# Refining a minibinder against a PUR-family protein

The starting design is a 71-residue minibinder whose two helices lie across the strands and loops of its target, a PUR-alpha/beta/gamma DNA/RNA-binding protein from Bacteroidota. All structures and binding effects described here come from computation, and none has been checked by experiment.

Target sequence: MEHDDRVKNDTVYTSKVRAGKRRTYFFDVKKTKGDDYYISLTESTKKFNSDGYERHKIFLYKEDFNRFIAQLQETIDYVKKELLPDFDYDQVERRQAEWEATQKEKENSESSEEDMNW

Starting design: SIEEDRREERILKGLVADLKKIHAIYDGKAEEAMYNGDRKLAGKILAFLYFLQGNISFFERRIEELRARMQ

Co-folded model of the target and the binder:
């Protein structure tokens, strides 16, 4: 079951970060009836041996946006600088780009017919 | 025994299905609470959903163990 079956009447914007084939972080902006907005941050993980996803969510309120992102960045920087300075933090994006390029090459190779499978 | 394992598997599958229905209902109630501005209620519901997800995952793992044993 995919995340978009959770789109309800109060969602005004959604963005996501794929963290591999099995995990996605969703950032959903939702509206309250008082014309306020908040973010629902969902970690969605595809289960190995069953249909469906394991989901965990928190709510992020607008008055906390600046402090949350600043503290998250500081904590990430601690890991990168103090604990794992030699890890290639660009590796994941590089692998994803290579995988996507490979999928496009496969599609082009099969385009023979292209012309008719559209 | 294998017969006991099959019976337990059936029971756990039913339990998991019911817990997933309850989870979906309360996920909607948490969003309704946020829509209404009731952050305290929403937070309590999220804590309950976390507890529920843990139990679902525990029982799903048990189901996998039972199936592996019966192979």
């Amino acid at each position: 079951m995919e995340h978009d079956d959770r789109v309800k009447n109060d969602t005004v914007y959604t963005s996501k970060v794929r963290a591999g084939k099995r995990r996605t972080y969703f950032f959903d902006v939702k509206k309250t009836k008082g014309d306020d907005y908040y973010i629902s941050l969902t970690e969605s993980t595809k289960k190995f041996n069953s249909d469906g996803y394991e989901r965990h969510k928190i709510f992020l309120y607008k008055e906390d946006f600046n402090r949350f992102i600043a503290q998250l960045q500081e904590t990430i920087d601690y890991v990168k600088k103090e604990l794992l300075p030699d890890f290639d933090y660009d590796q994941v994006e590089r692998r994803q780009a290579e995988w996507e390029a490979t999928q496009k090459e496969k599609e082009n190779s099969e385009s023979s017919e292209e012309d008719m499978n559209w | 025994s294998i017969e006991e394992d099959r019976r337990e598997e059936r029971i756990l599958k039913g339990l998991v299905a019911d817990l997933k229905k309850i989870h979906a209902i309360y996920d909607g109630k948490a969003e309704e609470a946020m829509y209404n501005g009731d952050r305290k209620l929403a937070g309590k519901i999220l804590a309950f959903l976390y507890f529920l997800q843990g139990n679902i995952s525990f029982f799903e793992r048990r189901i996998e163990e039972l199936r592996a044993r019966m192979q």

On the binder's first helix, Asp27 forms a salt bridge with target Lys57, and Glu31 pairs with target Lys30 and Lys57. Binder Met34 rests against target Tyr38, Phe59 and Tyr61, while binder Tyr35 makes a backbone hydrogen bond with target Lys33.

The second helix follows the target strand from Phe59 back to Glu54, using Ala42, Leu46, Tyr50, Gln53 and Ser57. On either side of this stretch, binder Arg39 pairs with target Glu63 and binder Glu60 with target Lys47.

Each trial makes one or more substitutions in the parent sequence, meaning the best design so far, and is compared with it.

## Trial 1: Gly14Ala

Predicted binding after Gly14Ala is on par with that of the parent sequence. Alanine generally suits a helix better than glycine, but neither makes a lasting contact with the target from this site on the first helix. The binder keeps Gly14.

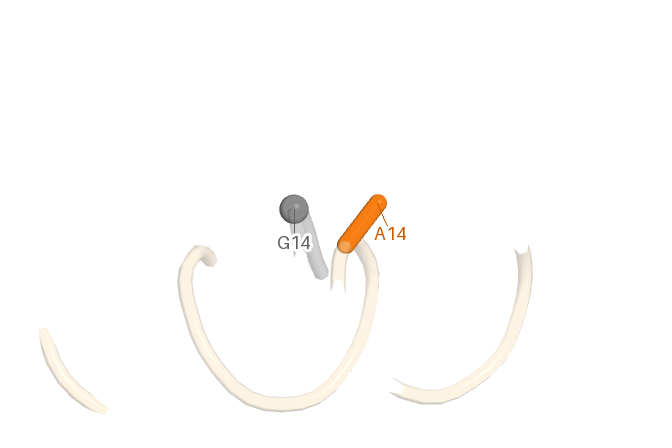
Gly14Ala, with no target residue near enough to draw; close-ups show the old side chain in gray, the new one in orange and target residues in blue. Here and below, any dashes link polar atoms that lie close in one sampled model; the text follows the consensus of the predictions, so the two can differ.

## Trial 2: Tyr50Phe

The Tyr50Phe variant is predicted to be a better binder than the parent sequence. Tyrosine at this second-helix position lies against target His56. Phenylalanine keeps that contact and adds target Lys57, while nearby binder Leu46 now reaches target Ile58.

Without a hydroxyl that needs water or a hydrogen-bond partner, the ring may settle more closely against the strand. Phe50 is carried forward.

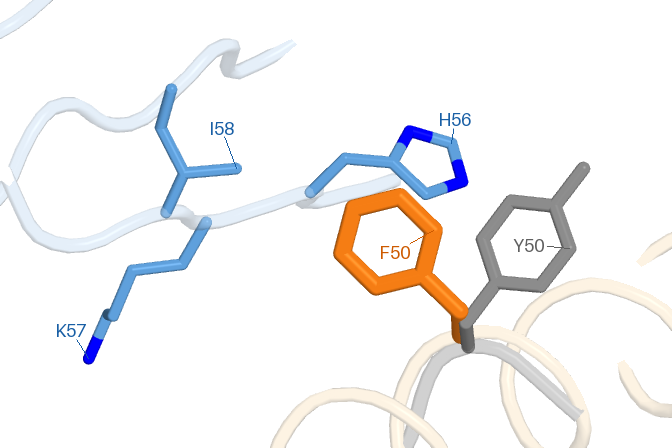
Tyr50Phe beside target His56, Lys57 and Ile58.

## Trial 3: Gln53Glu

Gln53Glu weakens predicted binding. One turn beyond Phe50, binder Gln53 touches target Glu54 and His56 and hydrogen-bonds to the backbone of target Arg55. Glutamate retains only the His56 contact, and binder Phe50 loses touch with target Lys57.

The side chains are similar in shape, but glutamate cannot donate a hydrogen bond and brings negative charge near target Glu54. Either difference could explain the loss. Gln53 stays.

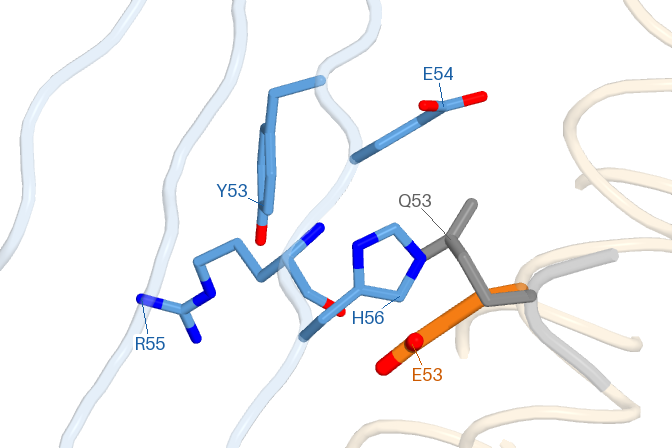
Gln53Glu with target Tyr53, Glu54, Arg55 and His56.

## Trial 4: Glu31Gln, Gln53Arg and Glu60Tyr

Together, Glu31Gln, Gln53Arg and Glu60Tyr are a predicted setback. The variant has no reliably modeled position on the target, so its contacts cannot be read. The substitutions remove the charges that paired with target Lys30, Lys57 and Lys47, and replace the glutamine that bonded to the target backbone. Their separate effects are unknown, and none is kept.

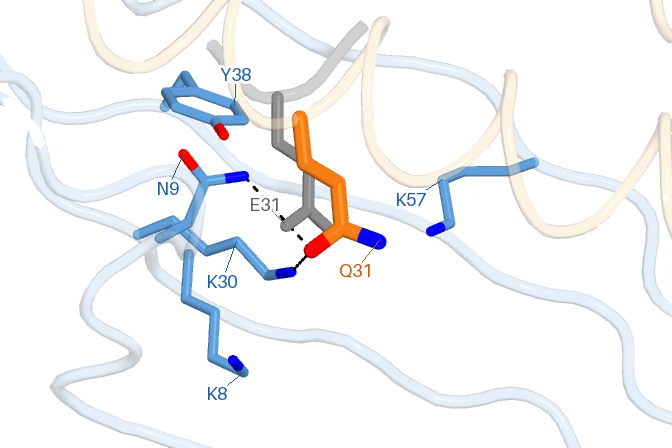
Glu31Gln with target Lys8, Asn9, Lys30, Tyr38 and Lys57.

## Trial 5: His23Phe

After His23Phe, binding is expected to be better than that of the parent sequence. Both rings only graze target Arg55 from the first helix, so the contacts do not explain the gain. Phenylalanine might help the binder's own packing, but that is conjecture. Phe23 joins the parent sequence.

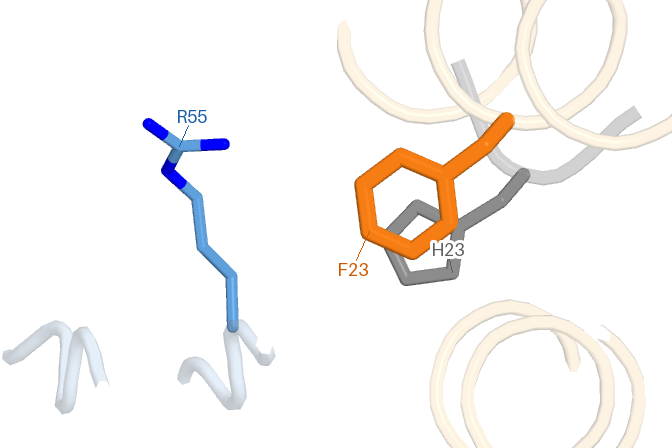
His23Phe near target Arg55.

## Trial 6: Glu31Tyr

The Glu31Tyr variant is modeled as a better binder than the parent sequence. Binder Glu31 forms salt bridges with target Lys30 and Lys57. Tyrosine gives up the charge pairing but lies against both lysines and target Val7, Ser40 and Phe59, with hydrogen bonds to target Ser40, Lys57 and Glu113. Neighboring binder Glu32 also meets target Val7, though it comes near the like-charged target Asp4.

Lysine has a long hydrocarbon stem beneath its charge, so a lysine-lined site can welcome an aromatic ring. Filling this site while still making hydrogen bonds probably outweighs the lost salt bridges. Tyr31 is carried forward.

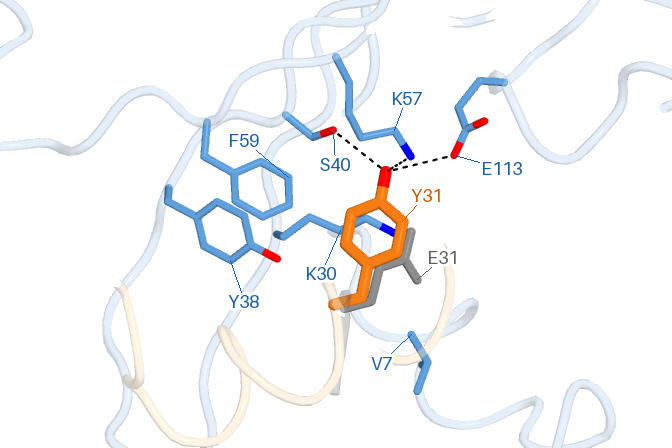
Glu31Tyr among target Val7, Lys30, Tyr38, Ser40, Lys57, Phe59 and Glu113.

## Trial 7: Tyr31Glu, Phe50Ile and Gln53Glu

Combining Tyr31Glu, Phe50Ile and Gln53Glu greatly weakens predicted binding. Binder Glu31 recovers its salt bridges but loses the ring's broad packing, and Ile50 makes no lasting target contact. Binder Glu53 pairs with target Lys47 but sits close to the negative target Glu54, which loses its hydrogen bond from binder Ser57.

Earlier single trials disfavor glutamate at both 31 and 53, although this trial cannot divide the loss among the three substitutions. The parent sequence is unchanged.

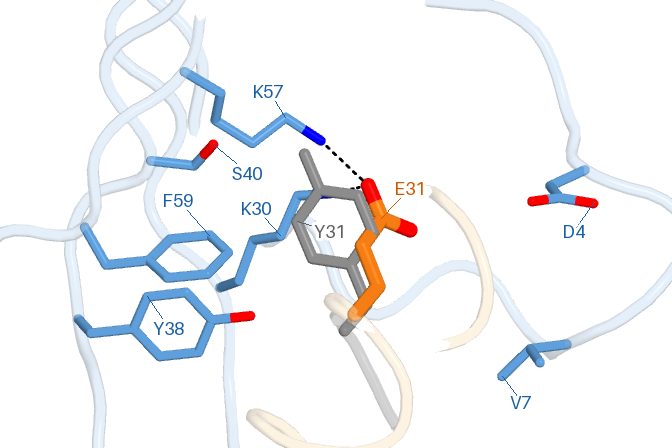
Tyr31Glu with target Asp4, Val7, Lys30, Tyr38, Ser40, Lys57 and Phe59.

## Trial 8: Phe50Pro

Phe50Pro is a computed setback. Proline loses the aromatic ring's contacts with target His56 and Lys57. Farther along the helix, binder Gln53 parts from target His56 and binder Ser57 no longer bonds to target Glu54. Proline lacks the backbone NH that a helix needs, so local distortion may add to the lost packing. Phe50 stays.

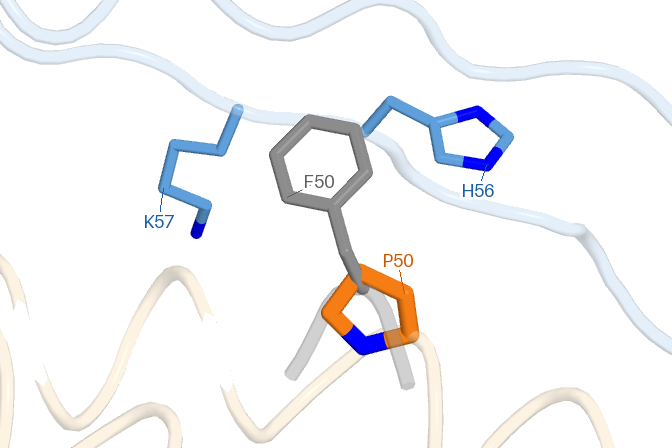
Phe50Pro beside target His56 and Lys57.

## Trial 9: Phe50Ile

Predicted binding after Phe50Ile alone is worse than that of the parent sequence. Isoleucine does not maintain contact with target His56 or Lys57, and binder Glu32 also leaves target Val7. Hydrophobicity alone therefore seems insufficient at position 50, where the reach and flat face of a ring probably matter. The substitution is dropped.

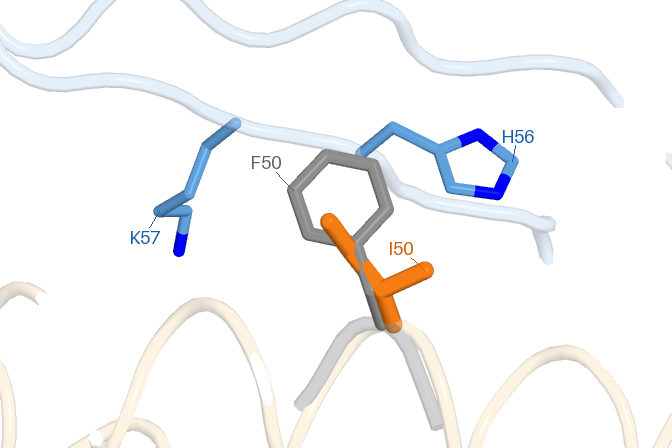
Phe50Ile beside target His56 and Lys57.

## Trial 10: Gln53Phe

The Gln53Phe variant is predicted to be a far worse binder than the parent sequence. Phenylalanine keeps the glutamine's contacts with target Glu54 and His56 and adds target Lys47 and Trp118, while binder Glu32 loses target Val7.

These contacts do not explain so large a drop. A bulky ring unable to hydrogen-bond may be poorly suited to this polar spot, even though it touches more of the target. Gln53 is retained.

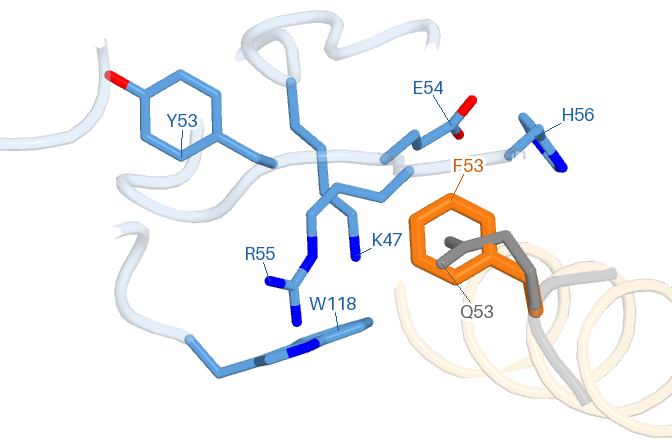
Gln53Phe with target Lys47, Tyr53, Glu54, Arg55, His56 and Trp118.

## Trial 11: Tyr31Trp, Glu60Leu and Glu64Asp

The combination of Tyr31Trp, Glu60Leu and Glu64Asp weakens modeled binding. Binder Trp31 covers much of the same site as tyrosine but makes none of its hydrogen bonds. Binder Leu60 gives up the salt bridge with target Lys47 and only brushes target Ser50. Binder Asp64 gains hydrogen bonds to the backbone of target Asn49 and Ser50.

The new loop contacts apparently fail to offset the losses, but no single substitution can be blamed. None is kept.

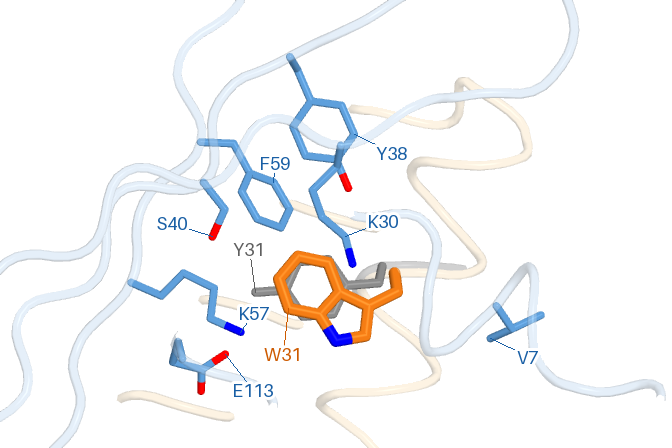
Tyr31Trp among target Val7, Lys30, Tyr38, Ser40, Lys57, Phe59 and Glu113.

## Trial 12: Ala42Pro, Ile56Leu and Glu64Arg

As a set, Ala42Pro, Ile56Leu and Glu64Arg are an expected setback. Binder position 42 still touches target Phe59, position 56 still touches target Trp118, and position 64 remains at the fringe of the loop around target Phe48. The contacts change too little to explain the result. Proline may strain the second helix, but it is not tested alone. The parent sequence stands.

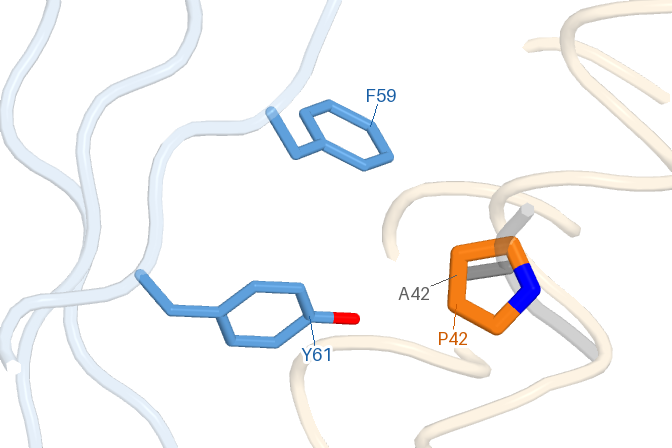
Ala42Pro beside target Phe59 and Tyr61.

## Trial 13: Ala42Leu

After Ala42Leu, computed binding is far worse than that of the parent sequence. The alanine's methyl group sits against target Phe59, and with leucine the model finds no dependable bound arrangement. The likely reason is that the helix lies too close to the target here to admit a larger side chain. Ala42 stays.

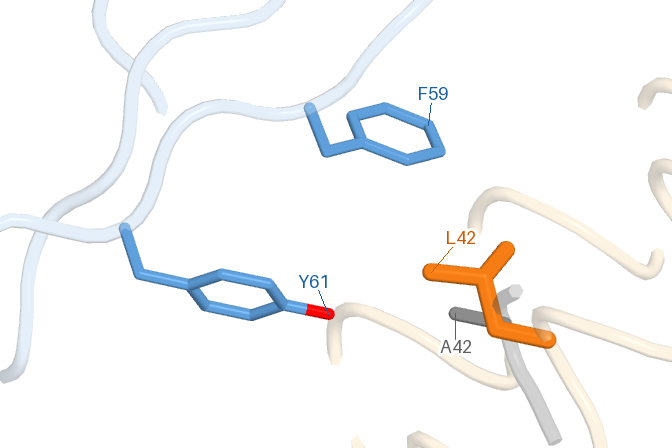
Ala42Leu beside target Phe59 and Tyr61.

## Trial 14: Lys20Asn, Met34Trp and Leu46Ile

The variant with Lys20Asn, Met34Trp and Leu46Ile is expected to bind far worse than the parent sequence, and its placement is too uncertain to assign contacts. In the parent, binder Lys20 touches target Trp118 and lies near target Lys47. Binder Met34 fits against target Tyr38, Phe59 and Tyr61, and binder Leu46 covers target Lys57, Ile58 and Phe59.

Bulky tryptophan or beta-branched isoleucine could upset the packing around target Phe59, but the effects cannot be separated. All three substitutions are discarded.

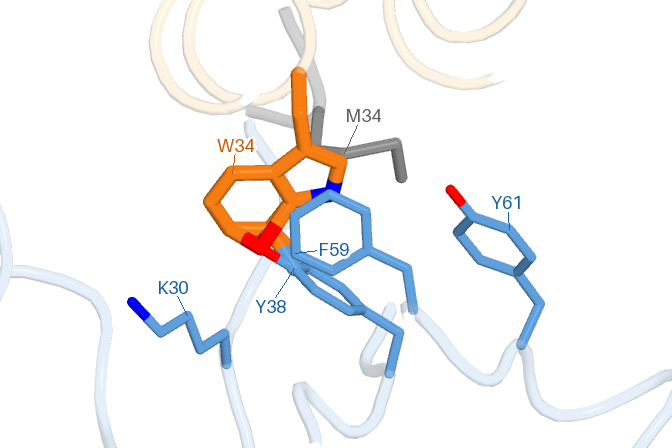
Met34Trp with target Lys30, Tyr38, Phe59 and Tyr61.

## Trial 15: Glu4Ala, Lys20Glu and Phe59Tyr

Together, Glu4Ala, Lys20Glu and Phe59Tyr strengthen predicted binding. Binder Lys20 places a positive charge near target Lys47. Glutamate turns that repulsion into a salt bridge, while giving up the contact with target Trp118. Elsewhere, binder Arg39 gains a salt bridge with target Asp36, and binder Glu32 leaves target Asp4 and Val7.

Binder positions 4 and 59 make no lasting target contact before or after. The charge reversal is thus the most plausible cause, though no variant isolates it. All three are carried forward.

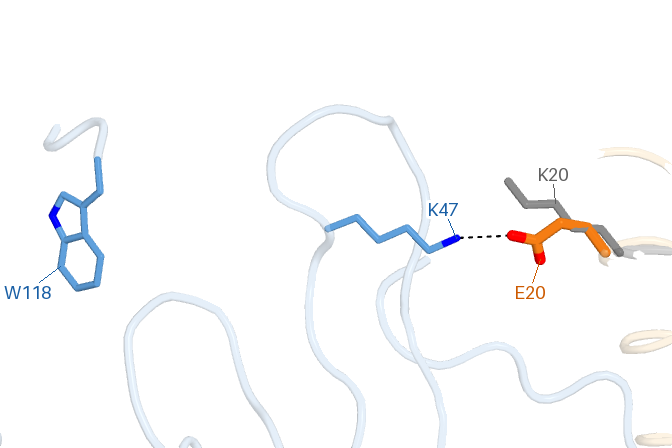
Lys20Glu with target Lys47 and Trp118.

## Trial 16: Glu64Leu

Glu64Leu is predicted to be a neutral change. Late in the second helix, binder Glu64 touches target Asn49 and hydrogen-bonds to it, whereas leucine only touches it. A bond at the interface's edge competes with water, which may explain why it seems dispensable. The parent sequence keeps Glu64.

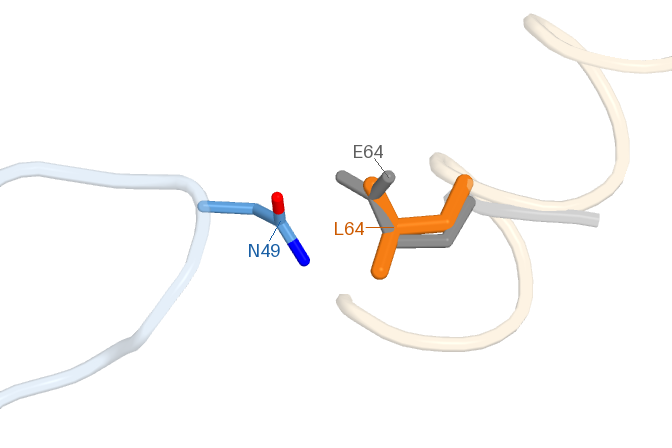
Glu64Leu beside target Asn49.

## Trial 17: Phe23Asp

Modeled binding after Phe23Asp is worse than that of the parent sequence. A glancing contact with target Arg55 gives way to one with target Arg6. Binder Asp27 gains a salt bridge with that arginine but approaches target Asp4, and binder Gln53 loses its contact with target Glu54 and its bond to the Arg55 backbone.

Since histidine, phenylalanine and aspartate all make little direct contact, position 23 may act indirectly, through how the helices sit. Phe23 stays.

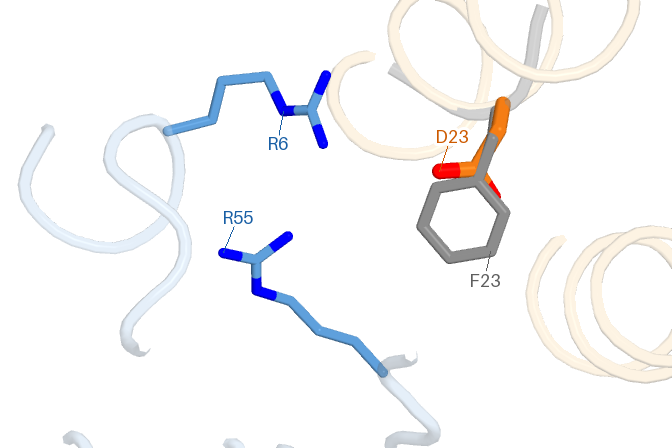
Phe23Asp near target Arg6 and Arg55.

## Trial 18: Ala30Val, Glu32Asp and Phe50Tyr

The variant with Ala30Val, Glu32Asp and Phe50Tyr is predicted to bind far worse than the parent sequence. Binder Val30 touches target Phe59 as alanine does, but binder Ala42 loses that contact. The shorter binder Asp32 loses the salt bridge with target Lys8. Binder Tyr50 keeps target His56 but trades packing against target Lys57 and Ile58 for a hydrogen bond to the Lys57 backbone.

Binder Tyr31 also loses its bond to target Lys57, and binder Arg39 its pairing with target Asp36. The result agrees with the earlier preference for Phe50, though crowding by valine or the lost salt bridges could contribute. None of the substitutions is kept.

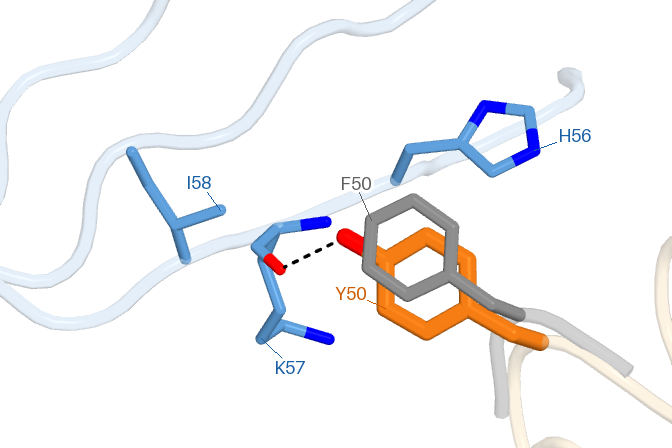
Phe50Tyr beside target His56, Lys57 and Ile58.

## The final design

The best design comes from Trial 15 and carries Glu4Ala, Lys20Glu, His23Phe, Glu31Tyr, Tyr50Phe and Phe59Tyr. It is predicted to bind far better than the starting design, with a confidently modeled interface.

Final sequence: SIEADRREERILKGLVADLEKIFAIYDGKAYEAMYNGDRKLAGKILAFLFFLQGNISFYERRIEELRARMQ

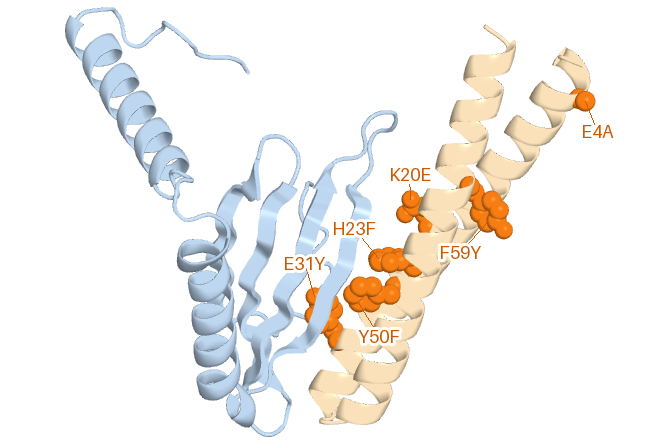
The final complex, with the target in pale blue, the binder in pale orange and side chains that differ from the start as orange spheres.

## What this target wants from a binder

The predictions favor close packing along the target strand from His56 to Phe59. Binder Ala30, Met34, Ala42 and Leu46 surround target Phe59, and position 42 appears to need a small side chain. Two aromatic residues flank this patch: binder Tyr31, which packs and hydrogen-bonds among target Lys30, Ser40 and Lys57, and binder Phe50, which fares better than tyrosine, isoleucine or proline. Phenylalanine is also favored at binder position 23, despite little direct contact.

Around this center, the models favor matched polar groups. Binder position 53 does best with neutral glutamine, and binder Ser57 bonds to target Glu54. Binder Glu20 and Glu60 pair with target Lys47, Asp27 with target Lys57, Glu32 with target Lys8, and Arg39 with target Asp36 and Glu63, though these pairs are not tested individually. Binder position 14 tolerates alanine, and position 64 leucine.

The predictions argue against added bulk at binder position 42, proline within the second helix, aspartate at 23, and glutamate or phenylalanine at 53. They also suggest avoiding positive charge next to target Lys47.